# Designing a minibinder against an SMI1/KNR4-family protein

The surface covered by the binder combines a greasy patch on one target helix with a neighboring strand edge and several loops. Acidic and amide side chains sit around the patch, so a binder has to satisfy both oily and polar neighbors. The target is an SMI1/KNR4-family protein from Eubacteriales, and many bacterial members of this family are immunity proteins that protect cells from toxins. The binder is an 83-residue helical minibinder.

Every structure and every binding outcome described here was computed, not measured, and would need testing at the bench.

Target sequence: MWNKKLQEIKKMNAIFGEEINDGATEKDIQRFLEEIGDVISEEYLHPYINVLKRVNGLEFNGFILYGIDSTLLNNEPKQPINGFIDNNRVWHENEWQRKYIFFGDSNTSWYTYDLLTNKYYELDKPSGEIVDEFDNIDLLVDKLFGDALQ

Starting design: SEEIIEKAREFKEEAMEIKNSGKMTLKELFKFLEKRVKEEFGDEAEELFRKFEKEFKRFPGIFHSFESFLISFLFSVIRRKSQ

On the target, the helical part of the site includes Met12, Asn13, Ile15 and Phe16, with Leu149 on another helix. Glu59 and Phe60 lie on a strand, while Glu18, Asn61, Gly62, Asn107 and Gln150 lie in loops. Each candidate changed a few binder residues in the template, the best design so far.

## I62T/R79K

The first template was the starting design itself. Ile62 sits in a binder loop and Arg79 near the end of the binder's fourth helix. No confident placement on the target was predicted for this design, so the contacts of the old residues are unknown.

The pair was predicted to improve binding, and both replacements entered the template. Thr62 packed against target Gly62 and Asn107 and hydrogen-bonded to Asn107. Lys79 hydrogen-bonded to the backbone of target Leu149 and lay against Gln150. A small polar side chain probably suits the amide of Asn107, though the gain cannot be divided between the two changes.

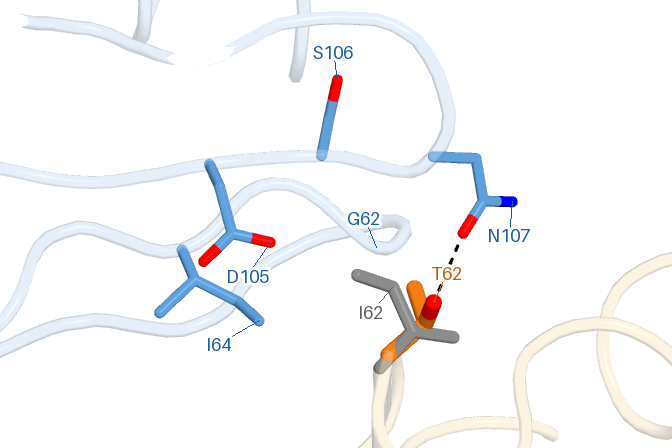
Close-up of I62T, with the old side chain in gray, the new one in orange and target residues, including Gly62 and Asn107, in blue. The close-ups each come from a single predicted structure, whose polar contacts are dashed; the text goes by what most predictions agree on, which may be fewer bonds.

## I78Q/K79M

Binder Ile78, on helix 4, packed against target Phe16. Its neighbor Lys79 held the backbone of Leu149 and touched Gln150.

This candidate was computed to be strongly unfavorable, and the template stood. The predicted complex lost its confident placement, so no new contacts can be described. Polar Gln78 is likely a poor partner for the aromatic ring of Phe16, but Met79, which cannot replace lysine's charge, may share the blame.

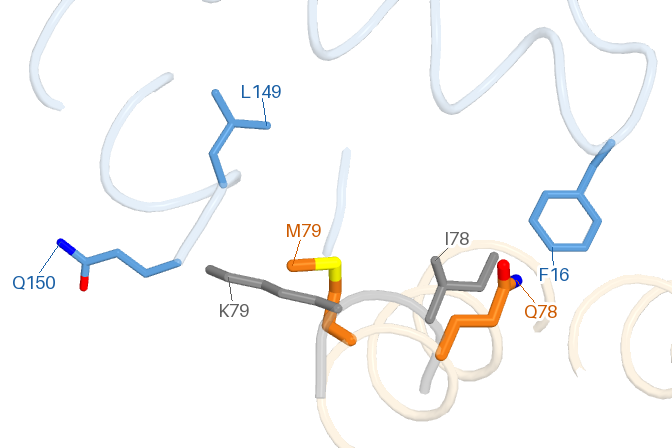
Close-up of I78Q and K79M, with target residues Phe16, Leu149 and Gln150.

## I78Y/K79T

The same two binder positions changed again, starting from the same contacts: Ile78 on target Phe16, and Lys79 on Leu149 and Gln150.

Predicted binding was reduced, though less severely than with the previous pair, and neither replacement was kept. Again the model gave no reliable arrangement at the interface. Tyr78 is aromatic but larger than isoleucine and carries a hydroxyl, which may fit poorly here; Thr79 is shorter than lysine and uncharged. The two effects cannot be separated.

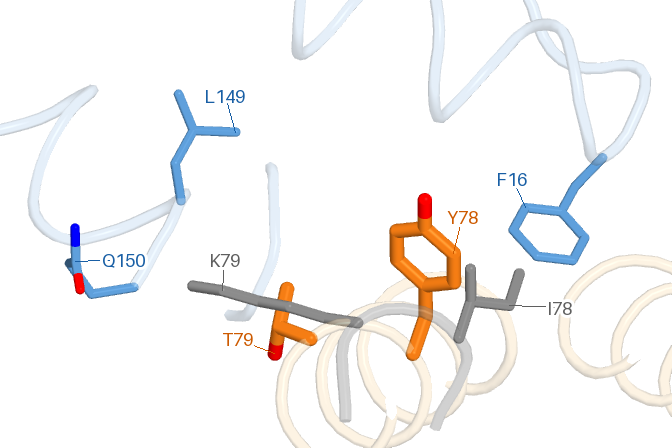
Close-up of I78Y and K79T, with target residues Phe16, Leu149 and Gln150.

## A8S/E55I

Ala8, on the binder's first helix, rested on target Phe16. Glu55, on helix 3, hydrogen-bonded to target Asn107.

The candidate was predicted to improve binding, and both replacements were carried forward. Ser8 stayed against Phe16, while Ile55 packed on Asn107 without the hydrogen bond. Binder His64 also lost its contact with target Pro80. With one hydrogen bond fewer and no new partner, the contacts do not explain the gain.

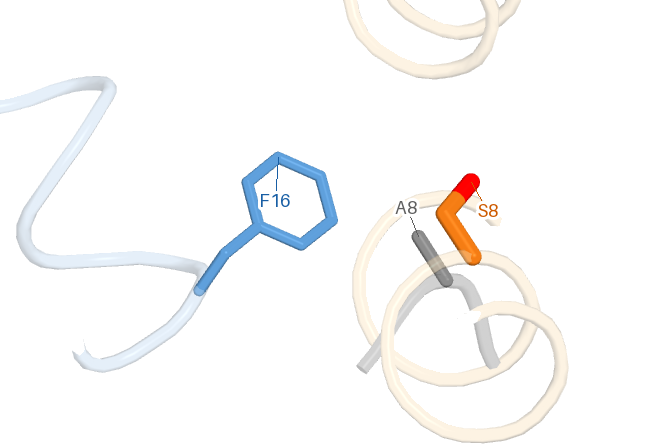
Close-up of A8S, with target residue Phe16.

## E67K/I71L

Both positions lie on binder helix 4. Glu67 sat close to target Glu18, placing two negative charges near each other, and Ile71 packed against Phe16.

This pair was computed to be favorable and became part of the template. Lys67 formed a salt bridge with Glu18, and Leu71 touched Glu18 as well as Phe16. Elsewhere, binder His64 gained contact with Glu59 and Phe75 with Asn13, while His64 left Gln79 and Lys79 left Gln150. Swapping a repulsive charge for an attractive one is the likeliest reason, although Leu71 may have contributed.

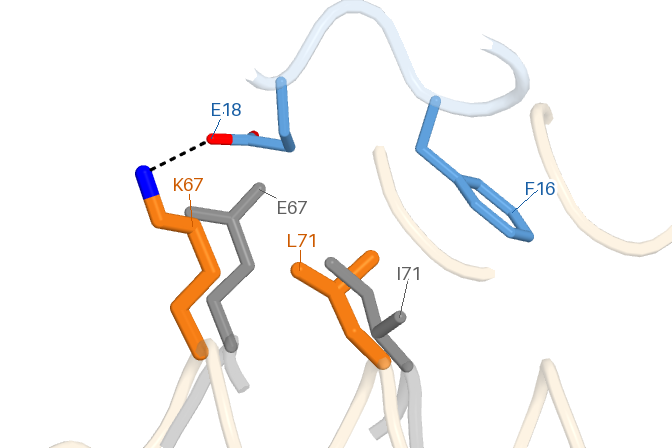
Close-up of E67K and I71L, with target residues Glu18 and Phe16.

## K67E/I78R

This candidate put glutamate back at binder position 67, where Lys67 now paired with target Glu18. It also replaced Ile78, still packed on Phe16, with arginine.

Predicted binding was greatly reduced, and the template was unchanged. No trustworthy interface remained in the model. Glu67 would again face a like charge, and Arg78 would bring a charge to a greasy contact. Because earlier templates had carried Glu67 and still been placed confidently, that residue alone is an uncertain explanation.

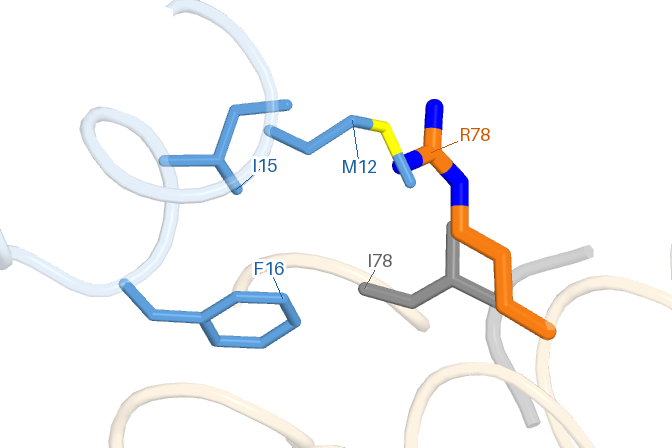
Close-up of I78R, with target residues Met12, Ile15 and Phe16.

## S68R/F75H

On binder helix 4, Ser68 made only marginal contact with target Glu59. Phe75 was far more engaged, packing against Met12, Asn13, Phe16 and Phe60.

Predicted binding was essentially unchanged, so neither replacement was adopted. Arg68 formed a salt bridge with Glu59 and hydrogen bonds to its backbone and to Asn13. His75 hydrogen-bonded to Asn61 and to the backbone of Met12, and still packed on Met12, Phe16 and Phe60. Meanwhile, binder Lys12 lost its salt bridge with Glu18, Lys67 lost its packing there, and His64 exchanged its hydrogen bond to Glu59 for contacts with Pro80 and Asn82. New polar contacts were probably offset by those lost.

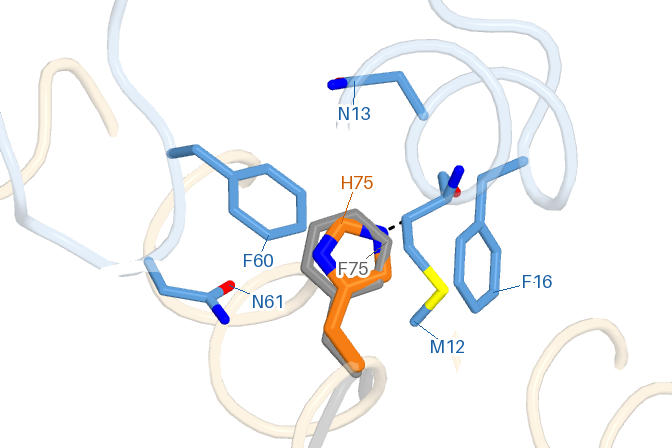
Close-up of F75H, with target residues Met12, Asn13, Phe16, Phe60 and Asn61.

## F59G/K67H

Phe59, in a binder loop, packed against target Asn107. Lys67 still held Glu18 through its salt bridge.

The candidate was predicted to impair binding and was set aside. Gly59 made no lasting contact with the target. His67 kept a hydrogen bond and packing with Glu18, but not the salt bridge, and binder His64 shifted from Glu59 to Pro80. Glycine has no side chain to replace the phenyl ring, a plausible cause, yet the weaker charge pairing at position 67 could also matter.

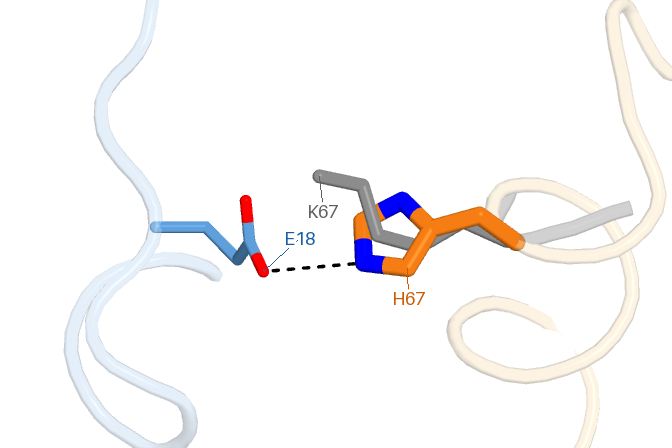
Close-up of K67H, with target residue Glu18.

## R9K/F75Y

Arg9, on binder helix 1, hydrogen-bonded to the backbone of target Ile15 and packed on Phe16. Phe75 retained its four partners: Met12, Asn13, Phe16 and Phe60.

Predicted binding was reduced, and the template kept Arg9 and Phe75. Lys9 packed on Ile15 and Phe16 but lost the hydrogen bond. Tyr75 gained one to the backbone of Met12 and stayed against Met12, Phe16 and Phe60, leaving Asn13. These modest exchanges do not clearly account for the result.

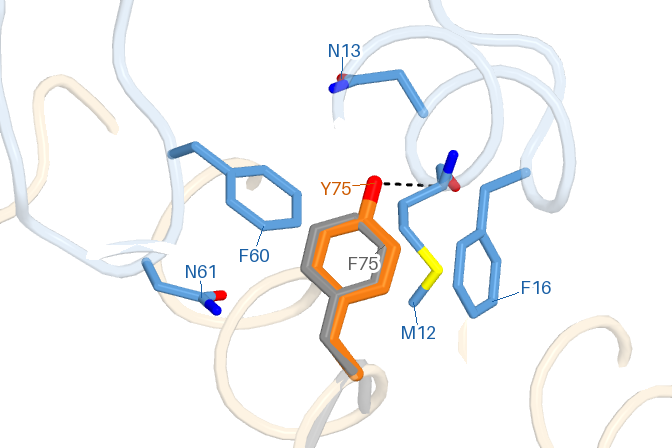
Close-up of F75Y, with target residues Met12, Asn13, Phe16, Phe60 and Asn61.

## F63M/L71M

Binder Phe63, in the loop before helix 4, lay against target Gly62. Leu71 packed on Phe16 and Glu18.

This pair was computed to be unfavorable, and neither methionine was retained. Met63 left Gly62 and only grazed Glu59, whereas Met71 kept both of its partners and added Asn13. Binder His64 lost its packing on Glu59, and Phe75 its contact with Asn13. Loss of the aromatic ring at position 63 is the more likely cause, but Met71 was never tried alone.

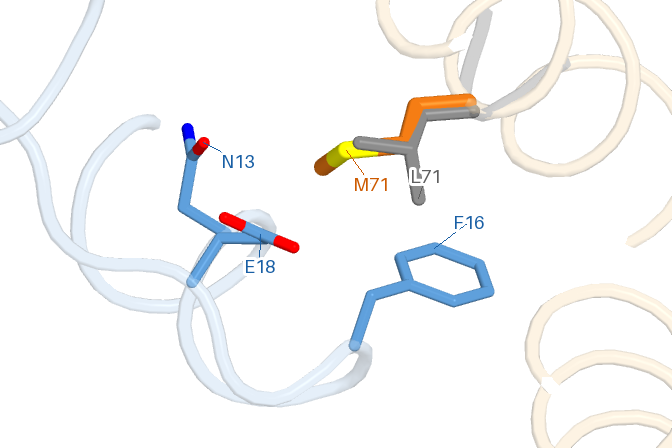
Close-up of L71M, with target residues Asn13, Phe16 and Glu18.

## R9I/I78L

Arg9 reached the backbone of target Ile15 and packed on Phe16, which Ile78 also touched.

Predicted binding held steady, with no advantage to justify a new template. Ile9 and Leu78 both packed on Phe16, and the hydrogen bond from position 9 disappeared. Binder Phe75 gained contact with Asn61, and Lys79 with Gln150. Greasy side chains suit an aromatic partner, which may have compensated for the lost polar contact.

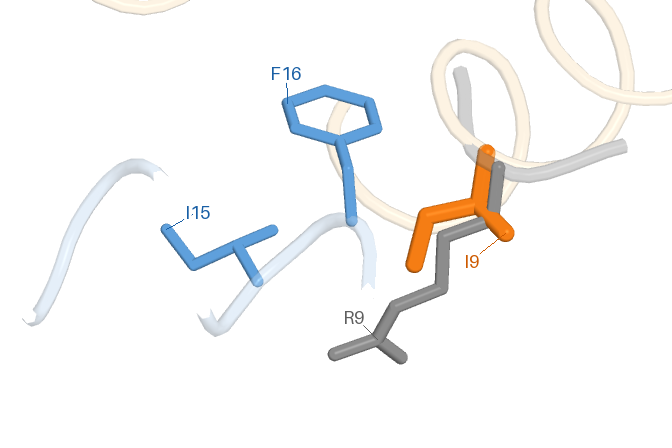
Close-up of R9I, with target residues Ile15 and Phe16.

## R9F/S68I

The template still had Arg9 against target Ile15 and Phe16, and Ser68 at the margin of Glu59.

The candidate was predicted to impair binding severely, and the template remained as it was. The model no longer placed the binder with confidence. Ile68 would set a greasy side chain beside acidic Glu59, a likely problem, while the bulk of Phe9 may be another. The pair does not reveal which mattered more.

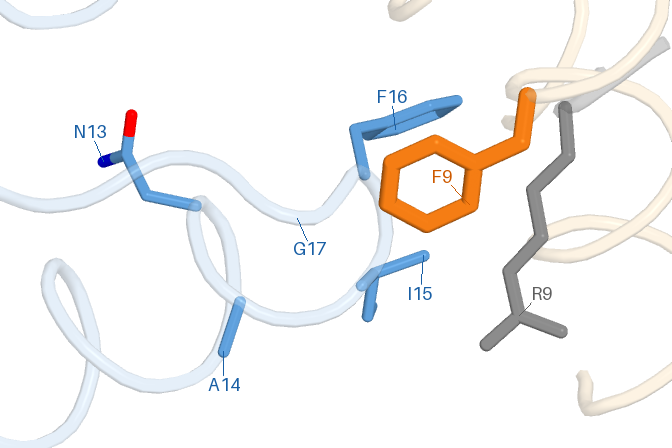
Close-up of R9F, laid onto the earlier design's pose, with target residues Ile15 and Phe16 among those drawn.

## R9I/H64P

Arg9 made the same contacts with target Ile15 and Phe16. His64, in the binder loop, both hydrogen-bonded to and packed on Glu59.

Here the computed effect was favorable, and both replacements joined the template. Ile9 packed on Phe16, and Pro64 remained against Glu59 without a hydrogen bond. Binder Phe75 lost its contact with Asn13. The contacts do not explain an improvement; since R9I had given no gain alongside I78L, Pro64 may have helped, but it was not tested alone.

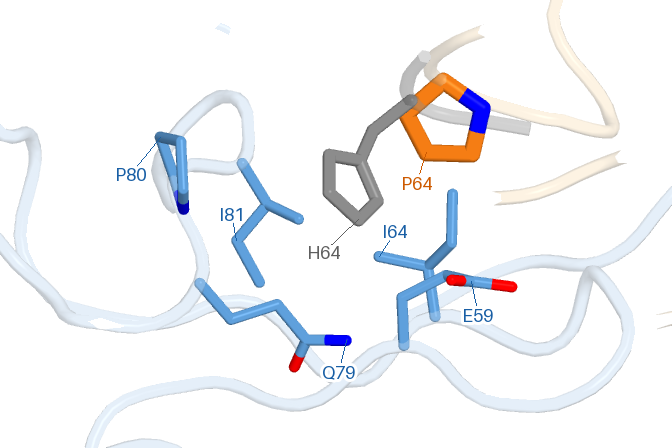
Close-up of H64P, with target residues Glu59 and Pro80 among those drawn.

## K67V/S72E

Lys67 maintained its salt bridge with target Glu18. Ser72, also on binder helix 4, lay at the fringe of Glu59, Asn61 and Gly62.

Predicted binding fell sharply, and neither replacement was kept. The interface could no longer be modelled with confidence. Val67 cannot pair with the charge of Glu18, and Glu72 would add a negative charge near Glu59, so unfavorable electrostatics are the probable reason, with the two contributions unresolved.

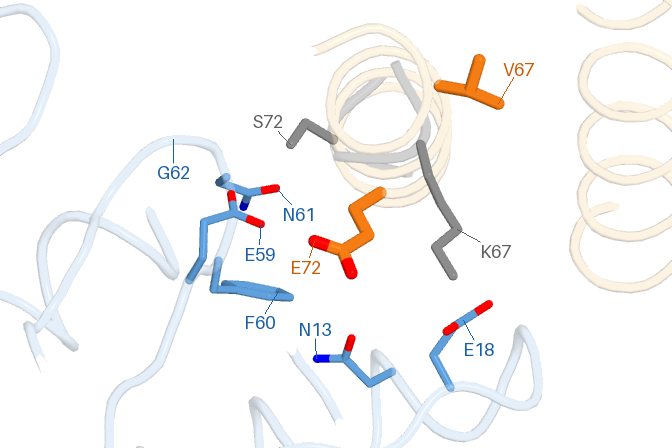
Close-up of K67V and S72E, laid onto the earlier design's pose, with target residues Glu18, Glu59 and Asn61 among those drawn.

## S68Y/F75I

In the current template, Ser68 hydrogen-bonded to target Glu59, and Phe75 packed on Met12, Phe16 and Phe60.

This candidate was computed to be strongly unfavorable, leaving the template intact. Tyr68 moved to target Gln79 and gave up Glu59. Ile75 still touched the same three residues, but without an aromatic ring. Binder Ser72 gained contacts with Asn61 and Ile55 packed on Asn107, while Thr62 lost its packing there. The smaller, nonaromatic residue at position 75 may fill the greasy patch less well, though the loss of Ser68's hydrogen bond is an equally open explanation.

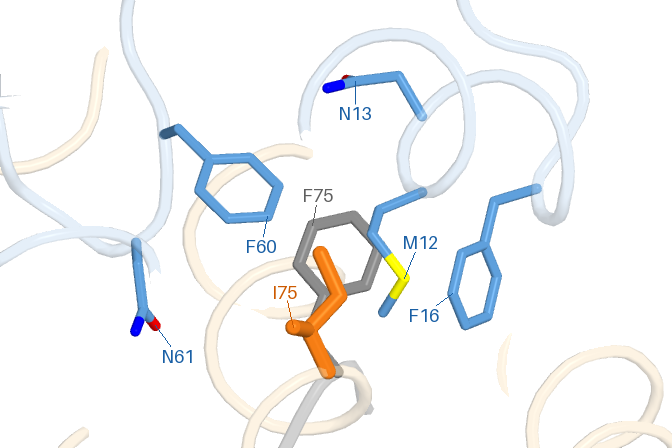
Close-up of F75I, with target residues Met12, Asn13, Phe16, Phe60 and Asn61.

## K23A/S72A/I78L

Lys23, in a binder loop, had no steady contact with the target. Ser72 brushed Glu59, Asn61 and Gly62, and Ile78 packed on Phe16.

The three replacements together were predicted to improve binding, and all entered the template. Ala23 remained clear of the target, Ala72 only skimmed Asn61, and Leu78 kept its place on Phe16. Nothing in these contacts explains the gain, and no single replacement can claim it.

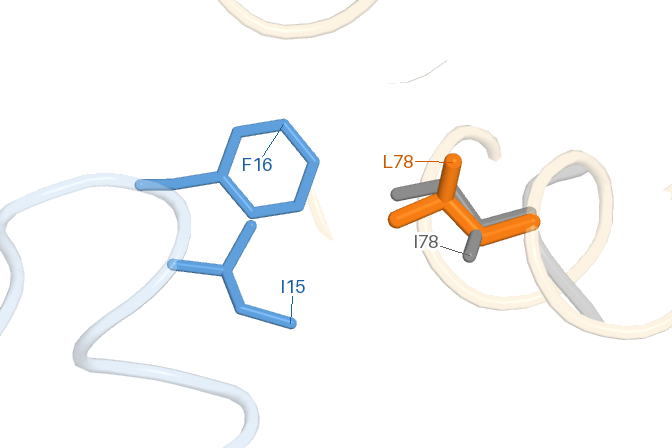
Close-up of I78L, with target residues Ile15 and Phe16.

## The final design

That last template was the best design overall, with predicted binding far better than the start and a confidently modelled interface.

Final sequence: SEEIIEKSIEFKEEAMEIKNSGAMTLKELFKFLEKRVKEEFGDEAEELFRKFEKIFKRFPGTFPSFKSFLLAFLFSVLKRKSQ

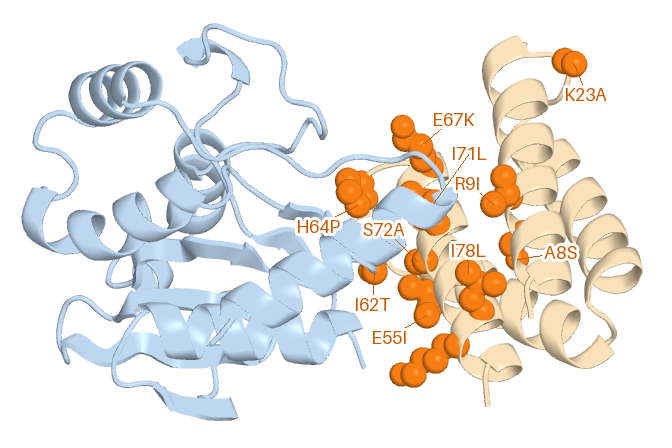
The whole final complex, with the target in pale blue, the binder in pale orange and the side chains that differ from the start as orange spheres.

## What this target wants from a binder

The predictions favor a greasy cluster around target Phe16. In the final design, binder Ile9, Leu71, Leu74, Phe75 and Leu78 all pack there, joined by Ser8 and Lys12. Position 78 favored leucine or isoleucine; candidates with glutamine, tyrosine or arginine there did worse, always with a second change. At position 75, phenylalanine is the safest choice: histidine was tolerated alongside S68R, while candidates with tyrosine or isoleucine lost ground. At position 9, isoleucine was acceptable, whereas lysine and phenylalanine appeared only in weaker candidates.

Around the greasy cluster, the predictions favor matching the target's charges. Lys67 and Lys12 both pair with Glu18, and candidates that replaced Lys67 with glutamate, histidine or valine all fared worse, again in company. Near Glu59, Ser68 is a sound choice and arginine was tolerated, but isoleucine and tyrosine came with large predicted losses. Position 72 favored a small residue over glutamate. Lys79 is worth keeping for its contacts with the end of the target chain.

In the loops, Thr62 suits Asn107, and Phe59 and Phe63 are best left aromatic. Pro64 and Ile55 arrived with predicted gains that their contacts do not explain. The main things to avoid are polar or charged residues against Phe16, negative charge near Glu18 or Glu59, and greasy residues at position 68. Most replacements were tested in combination, so these preferences are best treated as hypotheses to check one residue at a time.